Antibody variants against a bacterial CsbD-like domain-containing protein

Target, a CsbD-like domain-containing protein: MNKDIFQGKWKQLKGEIKQRWADLTDDDIMGIEGKSDKLAGILQEKYGYSREQAEEEVDQFLDLYADESKEKR

Starting antibody Fv, with heavy chain (HC) and light chain (LC) each numbered sequentially: VH: QITLKESGPTLVKPTQTLTLTCTFSGFSLSKSGVGVSWIRQPPGKALEWLALILSNGKTYNNPSLKSRLTVTKDTSKNQVVLTMTNMDPVDTATYYCARSEKHYSFDYWGQGTLVTVSS VL: DIQMTQSPSSLSTSVGDRVTITCRASQGIHRPLAWYQQKPGKAPKLLIYEASTLQSGVASRFSGSGSGTDFTFTISSLQPEDVATYFCQQYLLMPRTFGQGTKLEIK

Predicted complex (target, then binder):
């Protein structure tokens, strides 16, 4: 997982995370602090994903929104 | 006008390897946030998601089949290829390729190809 | 894996009737849920995603509702061309999984 992807898009990603995983509270989302490893950990805790499942879903989620921002140079 | 079409053999013997090709047009896997999945439907049964390939080349396989599945892409040909090893009669199904964009719902599907596995 | 269970498995009703099909997830999935229509011999067609969002070009008589584990698909006034099998699908986590389908027929 790539912290730089989170940093560049954090404002957009906070809203999309809450939409994708609606059981996360605002405090849960604040605790992510733009770090993908923390998102995976919170998903394990709150949704019961295995570590592998959480990491796969976070990777897919990040890849989807990273591709939408193909305007970077 | 987005289209996808599956091609490959329609009859395979048990233990053989199946290779199917999805040829698509109207979008590319080179620079967009899209994915292509393989999905199958045994006669009279529910659809089963098999695998996903994303525009960055990453693949995700259904855990129940993961050691049997390989998905690759050829972006210049607008093709995605499924390879499935050790075919068995229970693998008889219509195989579809389908696109997803932004969400992992499948907005465009190929017509499907029936693959029969028998001696 | 998240299991998706549809009800009823088949339904026969009249043109103009309201049709309701339900889908239950084995665990909460909130909104990543899609509905598909599959006519005989054809590929599925996406009708609804995110539980209630109509796909572009889909007739407004189709609608979806629900969140969490219980979801409903509705045809407000059945038309002859709506004869098909309807499926739900979750995309919260891998593997993406589908309901077994509801076959809809007209009397």
């Amino acid at each position: 997982m790539n912290k730089d992807i989170f940093q560049g898009k954090w404002k957009q990603l906070k809203g999309e995370i809450k939409q994708r995983w609606a059981d996360l509270t605002d405090d849960d989302i604040m605790g992510i602090e733009g770090k993908s490893d923390k998102l995976a950990g919170i998903l394990q805790e709150k949704y019961g994903y295995s570590r592998e499942q959480a990491e796969e879903e976070v990777d897919q989620f990040l890849d989807l929104y990273a591709d939408e921002s193909k305007e970077k140079r | 006008q987005i289209t996808l079409k599956e091609s490959g053999p329609t009859l395979v013997k048990p233990t053989q390897t199946l290779t199917l090709t999805c040829t698509f047009s109207g979008f590319s896997l080179s620079k967009s946030g899209v994915g292509v999945s393989w999905i199958r439907q045994p006669p009279g049964k529910a659809l089963e998601w098999l695998a996903l390939i994303l525009s960055n080349g990453k693949t995700y396989n259904n855990p129940s089949l993961k050691s049997r599945l390989t998905v690759t892409k050829d972006t210049s040909k607008n093709q995605v290829v499924l390879t499935m090893t050790n075919m068995d009669p229970v693998d008889t199904a219509t195989y579809y390729c389908a696109r997803s964009e932004k969400h992992y719902s499948f907005d465009y599907w190929g017509q499907g190809t029936l693959v029969t596995v028998s001696s | 894996d998240i299991q998706m269970t549809q009800s009823p498995s088949s339904l026969s009703t009249s043109v103009g009737d309201r049709v309701t099909i339900t889908c239950r997830a084995s665990q909460g999935i909130h909104r990543p849920l899609a509905w598909y229509q599959q006519k005989p011999g054809k590929a599925p067609k996406l009708l609804i995603y995110e539980a209630s969002t109509l796909q572009s070009g889909v007739a407004s008589r189709f609608s979806g509702s629900g969140s969490g584990t219980d979801f409903t698909f509705t045809i407000s006034s059945l038309q002859p061309e709506d004869v098909a099998t309807y499926f739900c699908q979750q995309y919260l986590l891998m593997p993406r999984t589908f309901g077994q389908g509801t076959k809809l027929e007209i009397k």

All structures and binding outcomes here are predictions from computer models, not measurements.

1. Is the HC N56Y/LC H30L variant going to bind the target worse? Prediction: Yes, worse. In the starting design, the first parent, HC Asn56 in CDR-H2 hydrogen-bonds to target Asp63, and LC His30 in CDR-L1 rests against target Ala22. Both mutations put a more hydrophobic side chain in place of a polar one. The variant cannot be placed reliably on the target, so its contacts are unknown and neither mutation can be singled out. The parent stays.

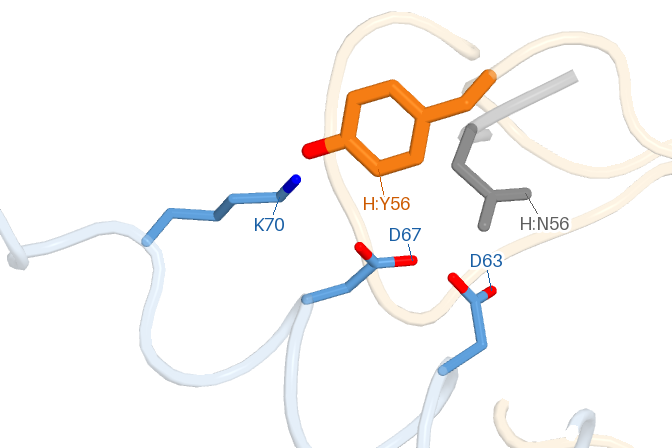
HC N56Y, overlaid on the parent's pose near target Asp63, Asp67 and Lys70, with the old side chain gray, the new one orange and target residues blue. Here and below, any dashes link polar atoms that lie close in one sampled model; some don't hold up in repeat predictions, and the text doesn't count them.

2. Say we engineer HC S55Y into the binder. Gain, loss, or no real change in binding? Prediction: No real change. HC Ser55 in CDR-H2 has no consistent contact with the target. Tyrosine reaches target Asp63, lying against it and hydrogen-bonding to its backbone. There appears to be room for a large side chain, but the added contacts bring no clear benefit, and serine is retained.

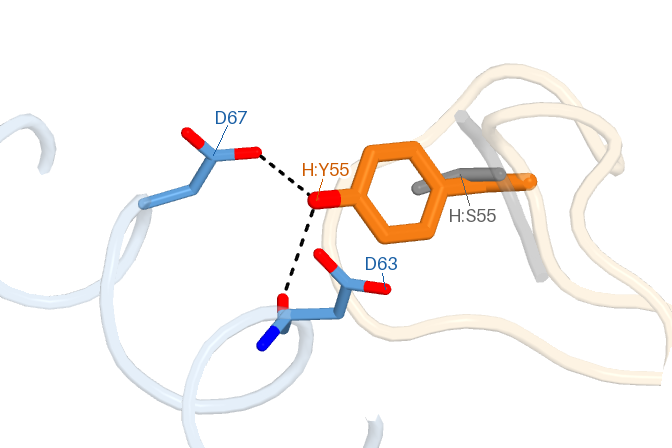
HC S55Y with target Asp63 and Asp67.

3. Can you tell me whether LC R96W damages the interface? Prediction: Yes, binding likely suffers. LC Arg96 in CDR-L3 forms a salt bridge with target Glu57 and a hydrogen bond with Gln60, although it lies near the target's positively charged Arg20. The tryptophan variant has no trustworthy modeled pose. A bulky neutral ring cannot supply the salt bridge, which probably matters more than any relief from charge repulsion. Arginine stays.

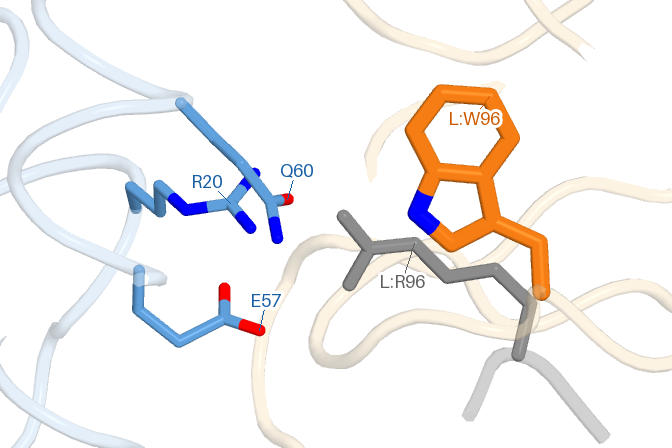
LC R96W with target Arg20, Glu57 and Gln60.

4. Should LC Y91G go into the affinity-maturation round? Prediction: Yes; it seems to boost binding. LC Tyr91 in CDR-L3 only grazes target Arg20, whereas glycine hydrogen-bonds to it through the backbone. Removing the ring may let the loop bring its main chain into position. Other contacts shift too: HC Leu54 meets target Gln60 and HC Tyr60 bonds to target Asp59, while HC Tyr104 loses its bond to the backbone of target Gln60. This variant becomes the parent.

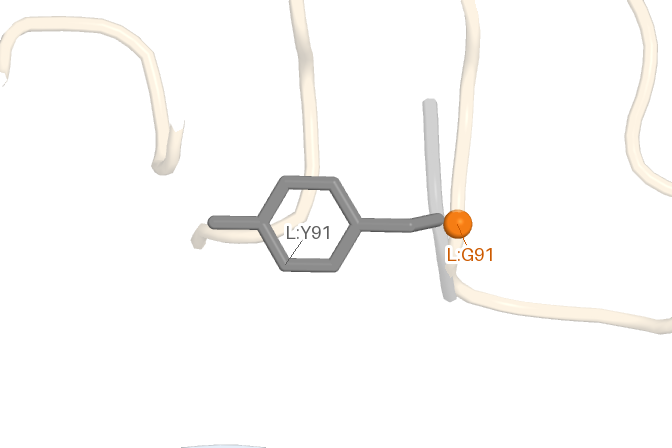
LC Y91G, with no target residue near enough to be drawn.

5. Is the HC K31T variant going to bind the target worse? Prediction: No, about equally. HC Lys31 in CDR-H1 just brushes target Glu71, and the shorter, neutral threonine has no lasting contact. Despite their opposite charges, the lysine and glutamate seem to contribute little as a pair. The parent is unchanged.

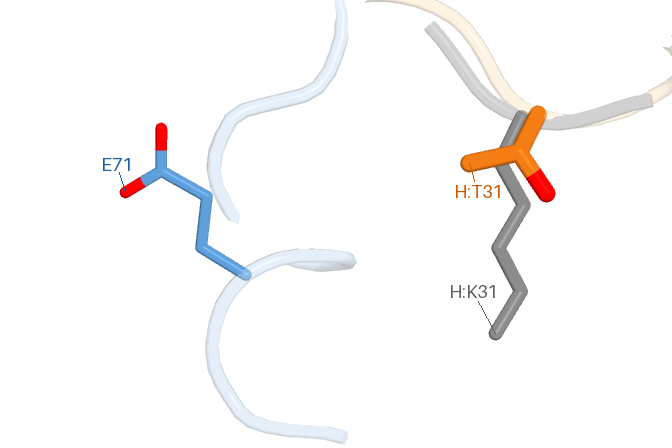
HC K31T with target Glu71.

6. Say we put LC M94L into the binder. Gain, loss, or no real change? Prediction: No real change. LC Met94 in CDR-L3 lies against target Glu56 and Gln60, and its backbone hydrogen-bonds to target Gln53 and Glu57. Leucine keeps only the bond to Glu57, while elsewhere HC Lys66 gains a salt bridge with target Glu52. Either the lost contacts matter little or the gain offsets them. Methionine is kept.

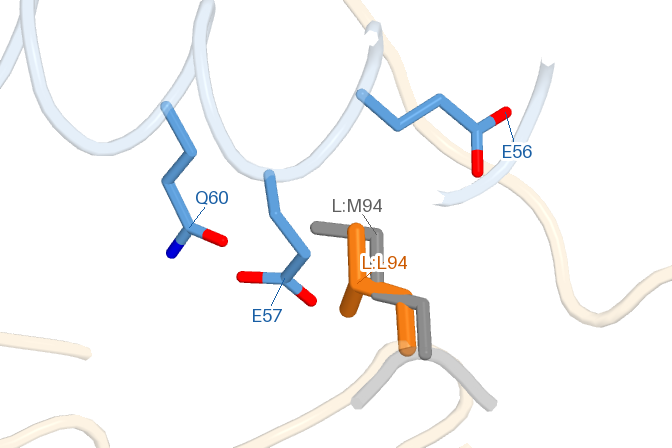
LC M94L with target Glu56, Glu57 and Gln60.

7. Can you tell me whether LC L92E/L93Y damages the interface? Prediction: Yes, binding likely suffers. In CDR-L3, LC Leu92 sits against target Tyr47, and LC Leu93 against target Tyr49 and Gln53. The new glutamate keeps its backbone bonds but trades that packing for a salt bridge with target Arg20, and the new tyrosine contacts both target tyrosines. LC Gly91 loses its bond to target Arg20. A charge may be poorly suited to this aromatic patch, though the two mutations cannot be separated. Neither is carried forward.

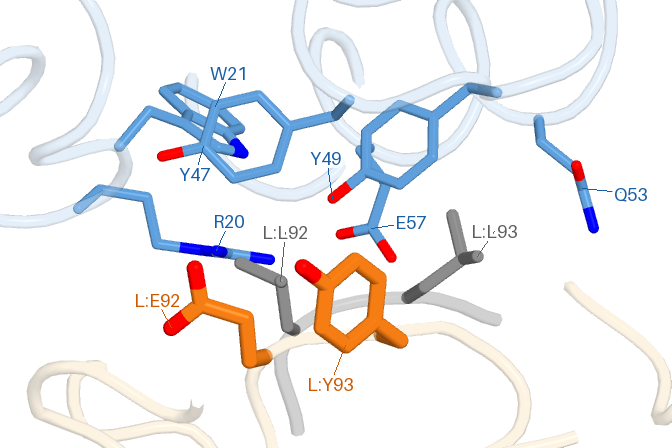
LC L92E/L93Y with target Arg20, Trp21, Tyr47, Tyr49, Gln53 and Glu57.

8. Should HC S100L/E101T go into the affinity-maturation round? Prediction: Yes; the pair seems to strengthen binding. Neither original CDR-H3 residue has a steady hold on the target. HC Leu100 now lightly touches target Gln60 and Leu64, and HC Thr101 also brushes that leucine. Elsewhere, HC Gly33 gains a main-chain hydrogen bond with target Asp63, and LC Arg31 meets target Gln19. Adding a hydrophobic group and removing a negative charge may suit a leucine set among acidic residues, but the credit belongs to the pair. Both enter the parent.

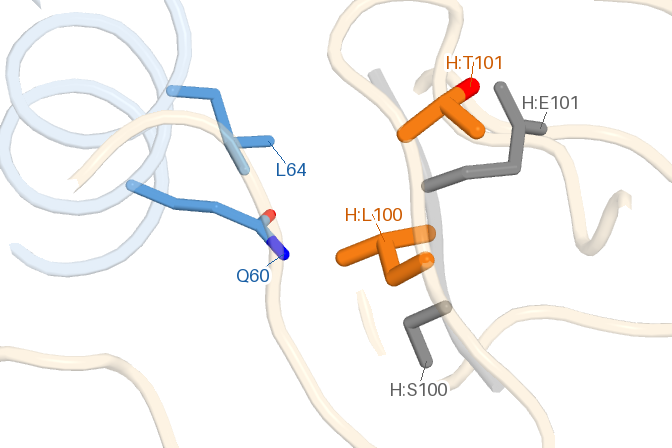
HC S100L/E101T with target Gln60 and Leu64.

9. Is the HC K31N variant going to bind worse? Prediction: No, about equally. Neither lysine nor asparagine at this position engages the target consistently. HC Ser32, Gly33 and Ser55 all lose contacts with target Asp63 at no evident cost, which suggests that these particular contacts are dispensable. Lysine stays.

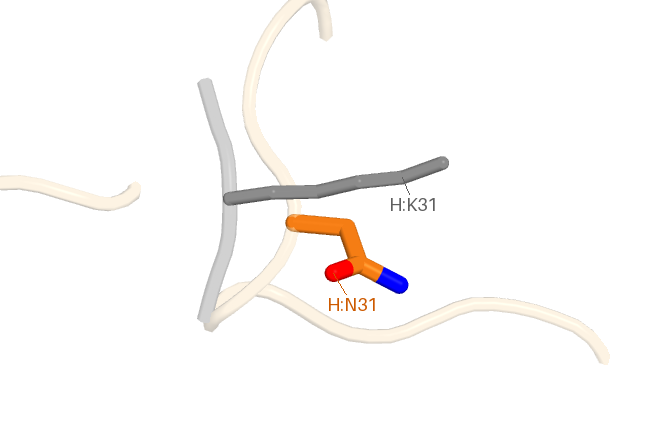
HC K31N, with the parent overlaid on the variant's pose and no target residue close enough to draw.

10. Say we engineer HC S32Y into the binder. Gain, loss, or no real change in binding? Prediction: No real change. HC Ser32 in CDR-H1 rests on target Asp63, while the larger tyrosine lies against target Ala66 and Asp67. HC Asn56 gains a hydrogen bond to target Asp63 as HC Gly33 and Ser55 lose theirs. This looks like an even exchange, and the parent stands.

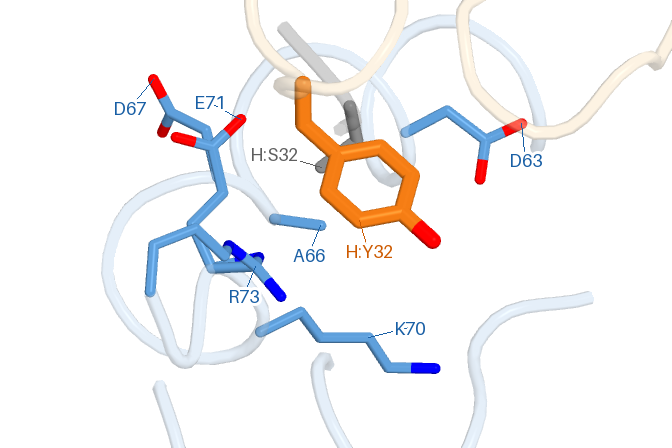
HC S32Y with target residues including Asp63, Ala66 and Asp67.

11. Could you tell me whether HC Y60R/Y104W damages the interface? Prediction: No, binding likely holds. In CDR-H2, HC Arg60 keeps the tyrosine's contact with target Glu56 and adds a salt bridge to target Asp59. In CDR-H3, HC Trp104 retains contact with target Arg20, Gln60 and Leu64, and its larger ring also reaches Phe61 and Tyr65. HC Gly33 and LC Arg31 lose hydrogen bonds to the target, perhaps canceling these gains. Neither mutation is adopted.

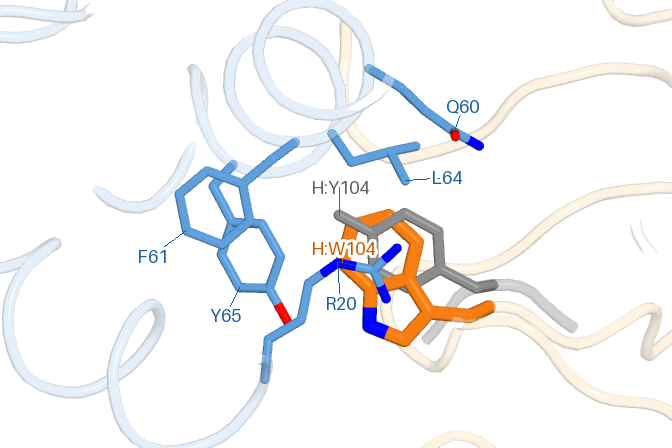
HC Y104W with target Arg20, Gln60, Phe61, Leu64 and Tyr65.

12. Should LC P32L go into the affinity-maturation round? Prediction: No; it seems to undermine binding. LC Pro32 in CDR-L1 only skims target Arg20, and leucine makes fuller contact with it. However, neighboring LC Arg31 loses both its packing and its hydrogen bond with target Gln19, and HC Gly33 loses its bond to target Asp63. Proline restricts the backbone, so its value may lie in shaping the loop. It stays in the parent.

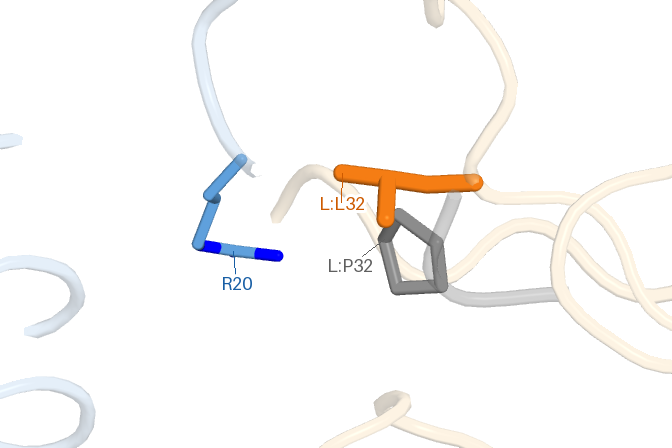
LC P32L with target Arg20.

13. Is the HC S55Q variant going to bind the target worse? Prediction: No, better. HC Ser55 hydrogen-bonds to target Asp63, and the longer glutamine bonds to that residue's backbone. CDR-H1 also changes partners: HC Ser32 moves from target Asp63 to Ala66 and Asp67, and the main-chain bond of HC Gly33 moves to target Leu64. Tyrosine made a similar bond in variant 2, on an earlier parent, without benefit, so the wider rearrangement may matter more than the bond itself. This variant becomes the parent.

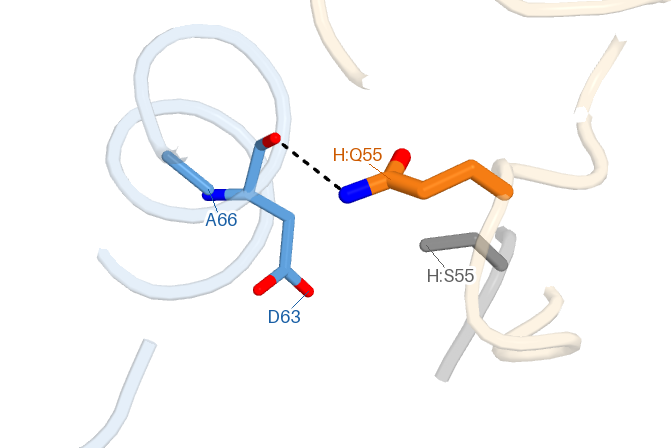
HC S55Q with target Asp63 and Ala66.

14. Say we build LC R31L/R96N into the binder. Gain, loss, or no real change? Prediction: A large loss. LC Leu31 still lies against target Gln19, as the arginine did. The short, neutral LC Asn96, however, gives up the salt bridge to target Glu57 and the hydrogen bond to Gln60, and HC Ser32 loses contacts with target Ala66 and Asp67. Variant 3 makes the removal of LC Arg96 the likelier cause, although LC R31L may contribute. Both arginines stay.

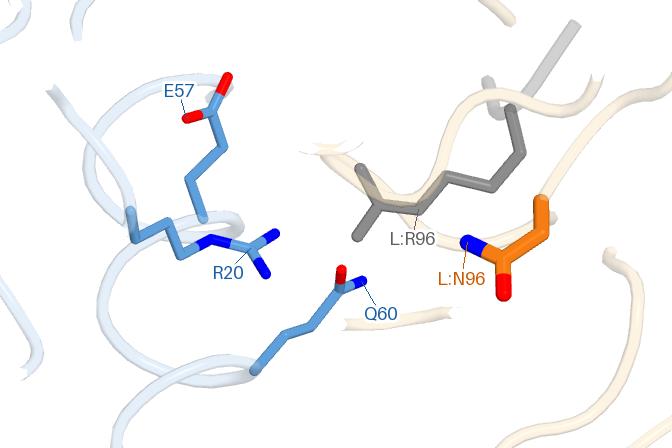
LC R96N with target Arg20, Glu57 and Gln60.

15. Can you tell me whether HC K31R/LC L92F damages the interface? Prediction: Yes, binding likely suffers badly. HC Lys31 only grazes target Asp67, whereas arginine lies against target Arg73, bringing like charges together. LC Phe92 touches target Tyr49 as well as Tyr47, but loses the backbone bond that leucine made to Tyr49. HC Ser32 and Tyr60 also lose hydrogen bonds. Charge repulsion, a ring that disturbs CDR-L3, or both could be responsible. The parent is retained.

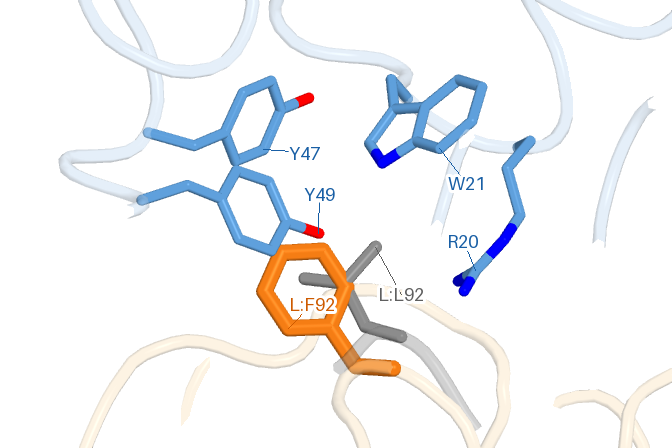
LC L92F with target Arg20, Trp21, Tyr47 and Tyr49.

16. Should HC V34I/LC P32A go into the affinity-maturation round? Prediction: No; the pair seems to weaken binding. In CDR-H1, HC Ile34 brushes target Leu64 just as valine did, while LC Ala32 loses the proline's faint contact with target Arg20. HC Ser32 shifts toward target Tyr65, giving up its hydrogen bonds to Asp67. Together with variant 12, this fits a structural role for the proline, though an effect of the isoleucine cannot be excluded. Neither mutation is kept.

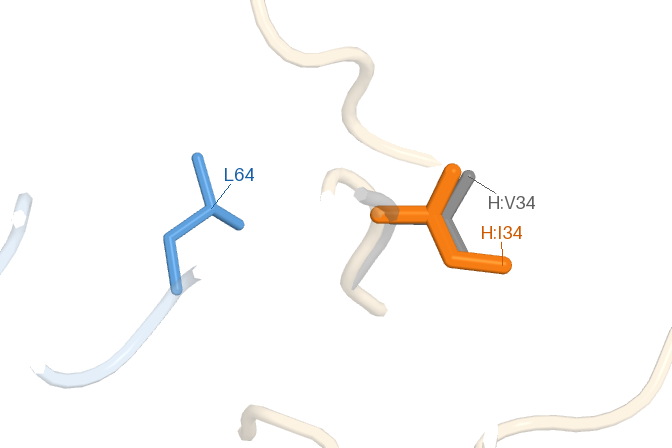
HC V34I with target Leu64, the parent overlaid on the variant's pose.

17. Is the HC G33R/Y104F variant going to bind worse? Prediction: No, about equally. HC Arg33 replaces the glycine's main-chain bond to target Leu64 with packing along Leu64, Tyr65 and Ala66 and a bond to the Tyr65 backbone. HC Phe104 keeps the tyrosine's contacts with target Arg20 and Leu64 and adds Gln60 and Phe61, suggesting that the hydroxyl is not essential. HC Ser32 loses contacts with target Ala66 and Asp67, which may balance the gains. The parent stays.

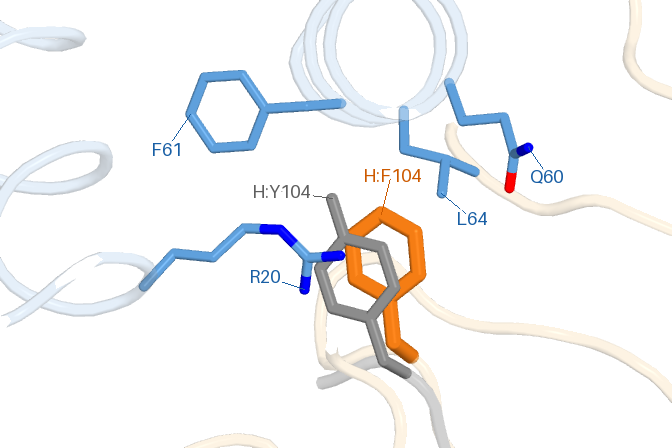
HC Y104F with target Arg20, Gln60, Phe61 and Leu64.

The best design overall is variant 13, which carries LC Y91G and HC S55Q/S100L/E101T. It is predicted to bind far better than the starting design, and its interface is modeled with moderate confidence.

Its sequence: VH: QITLKESGPTLVKPTQTLTLTCTFSGFSLSKSGVGVSWIRQPPGKALEWLALILQNGKTYNNPSLKSRLTVTKDTSKNQVVLTMTNMDPVDTATYYCARLTKHYSFDYWGQGTLVTVSS VL: DIQMTQSPSSLSTSVGDRVTITCRASQGIHRPLAWYQQKPGKAPKLLIYEASTLQSGVASRFSGSGSGTDFTFTISSLQPEDVATYFCQQGLLMPRTFGQGTKLEIK

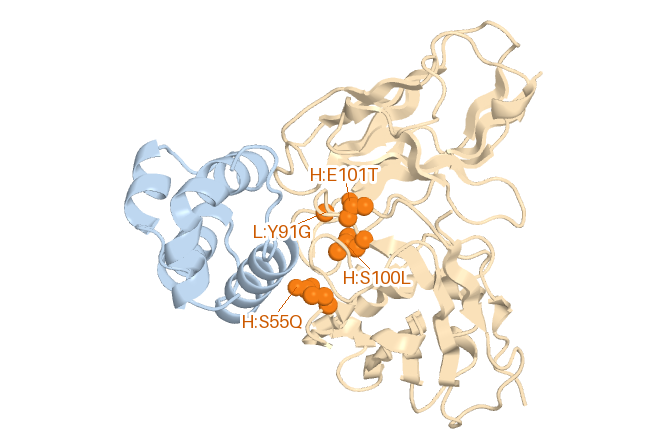
The whole final complex, with the target pale blue, the binder pale orange and the side chains that differ from the start as orange spheres.

What does this target want from a binder? On the light chain, the predictions favor a CDR-L3 whose backbone can hydrogen-bond to target Arg20, Tyr49 and Glu57. That goes with glycine at LC 91 and leucines at LC 92 and 93 against target Tyr47 and Tyr49. They also favor arginine at LC 96, paired with target Glu57 and Gln60, and proline at LC 32, probably for loop shape. LC 94 accepts methionine or leucine.

On the heavy chain, the predictions favor leucine and threonine together at HC 100 and 101, near target Leu64, and glutamine at HC 55 to reach the backbone of target Asp63. HC 104 presents an aromatic ring to target Arg20 and Leu64, with tryptophan and phenylalanine each tolerated in a double mutant. In the best model, HC Ser32, Asn56, Lys58 and Tyr60 supply polar or positive partners for the target's acidic Asp59, Asp63 and Asp67.

The predictions argue against replacing LC Arg96 or Pro32. On the less certain evidence of double mutants, they also disfavor a charged or aromatic residue at LC 92 and the HC N56Y/LC H30L pair. Larger side chains at HC 32, 33 and 104 add contacts without a predicted gain in binding, so each new contact should be weighed against those it displaces.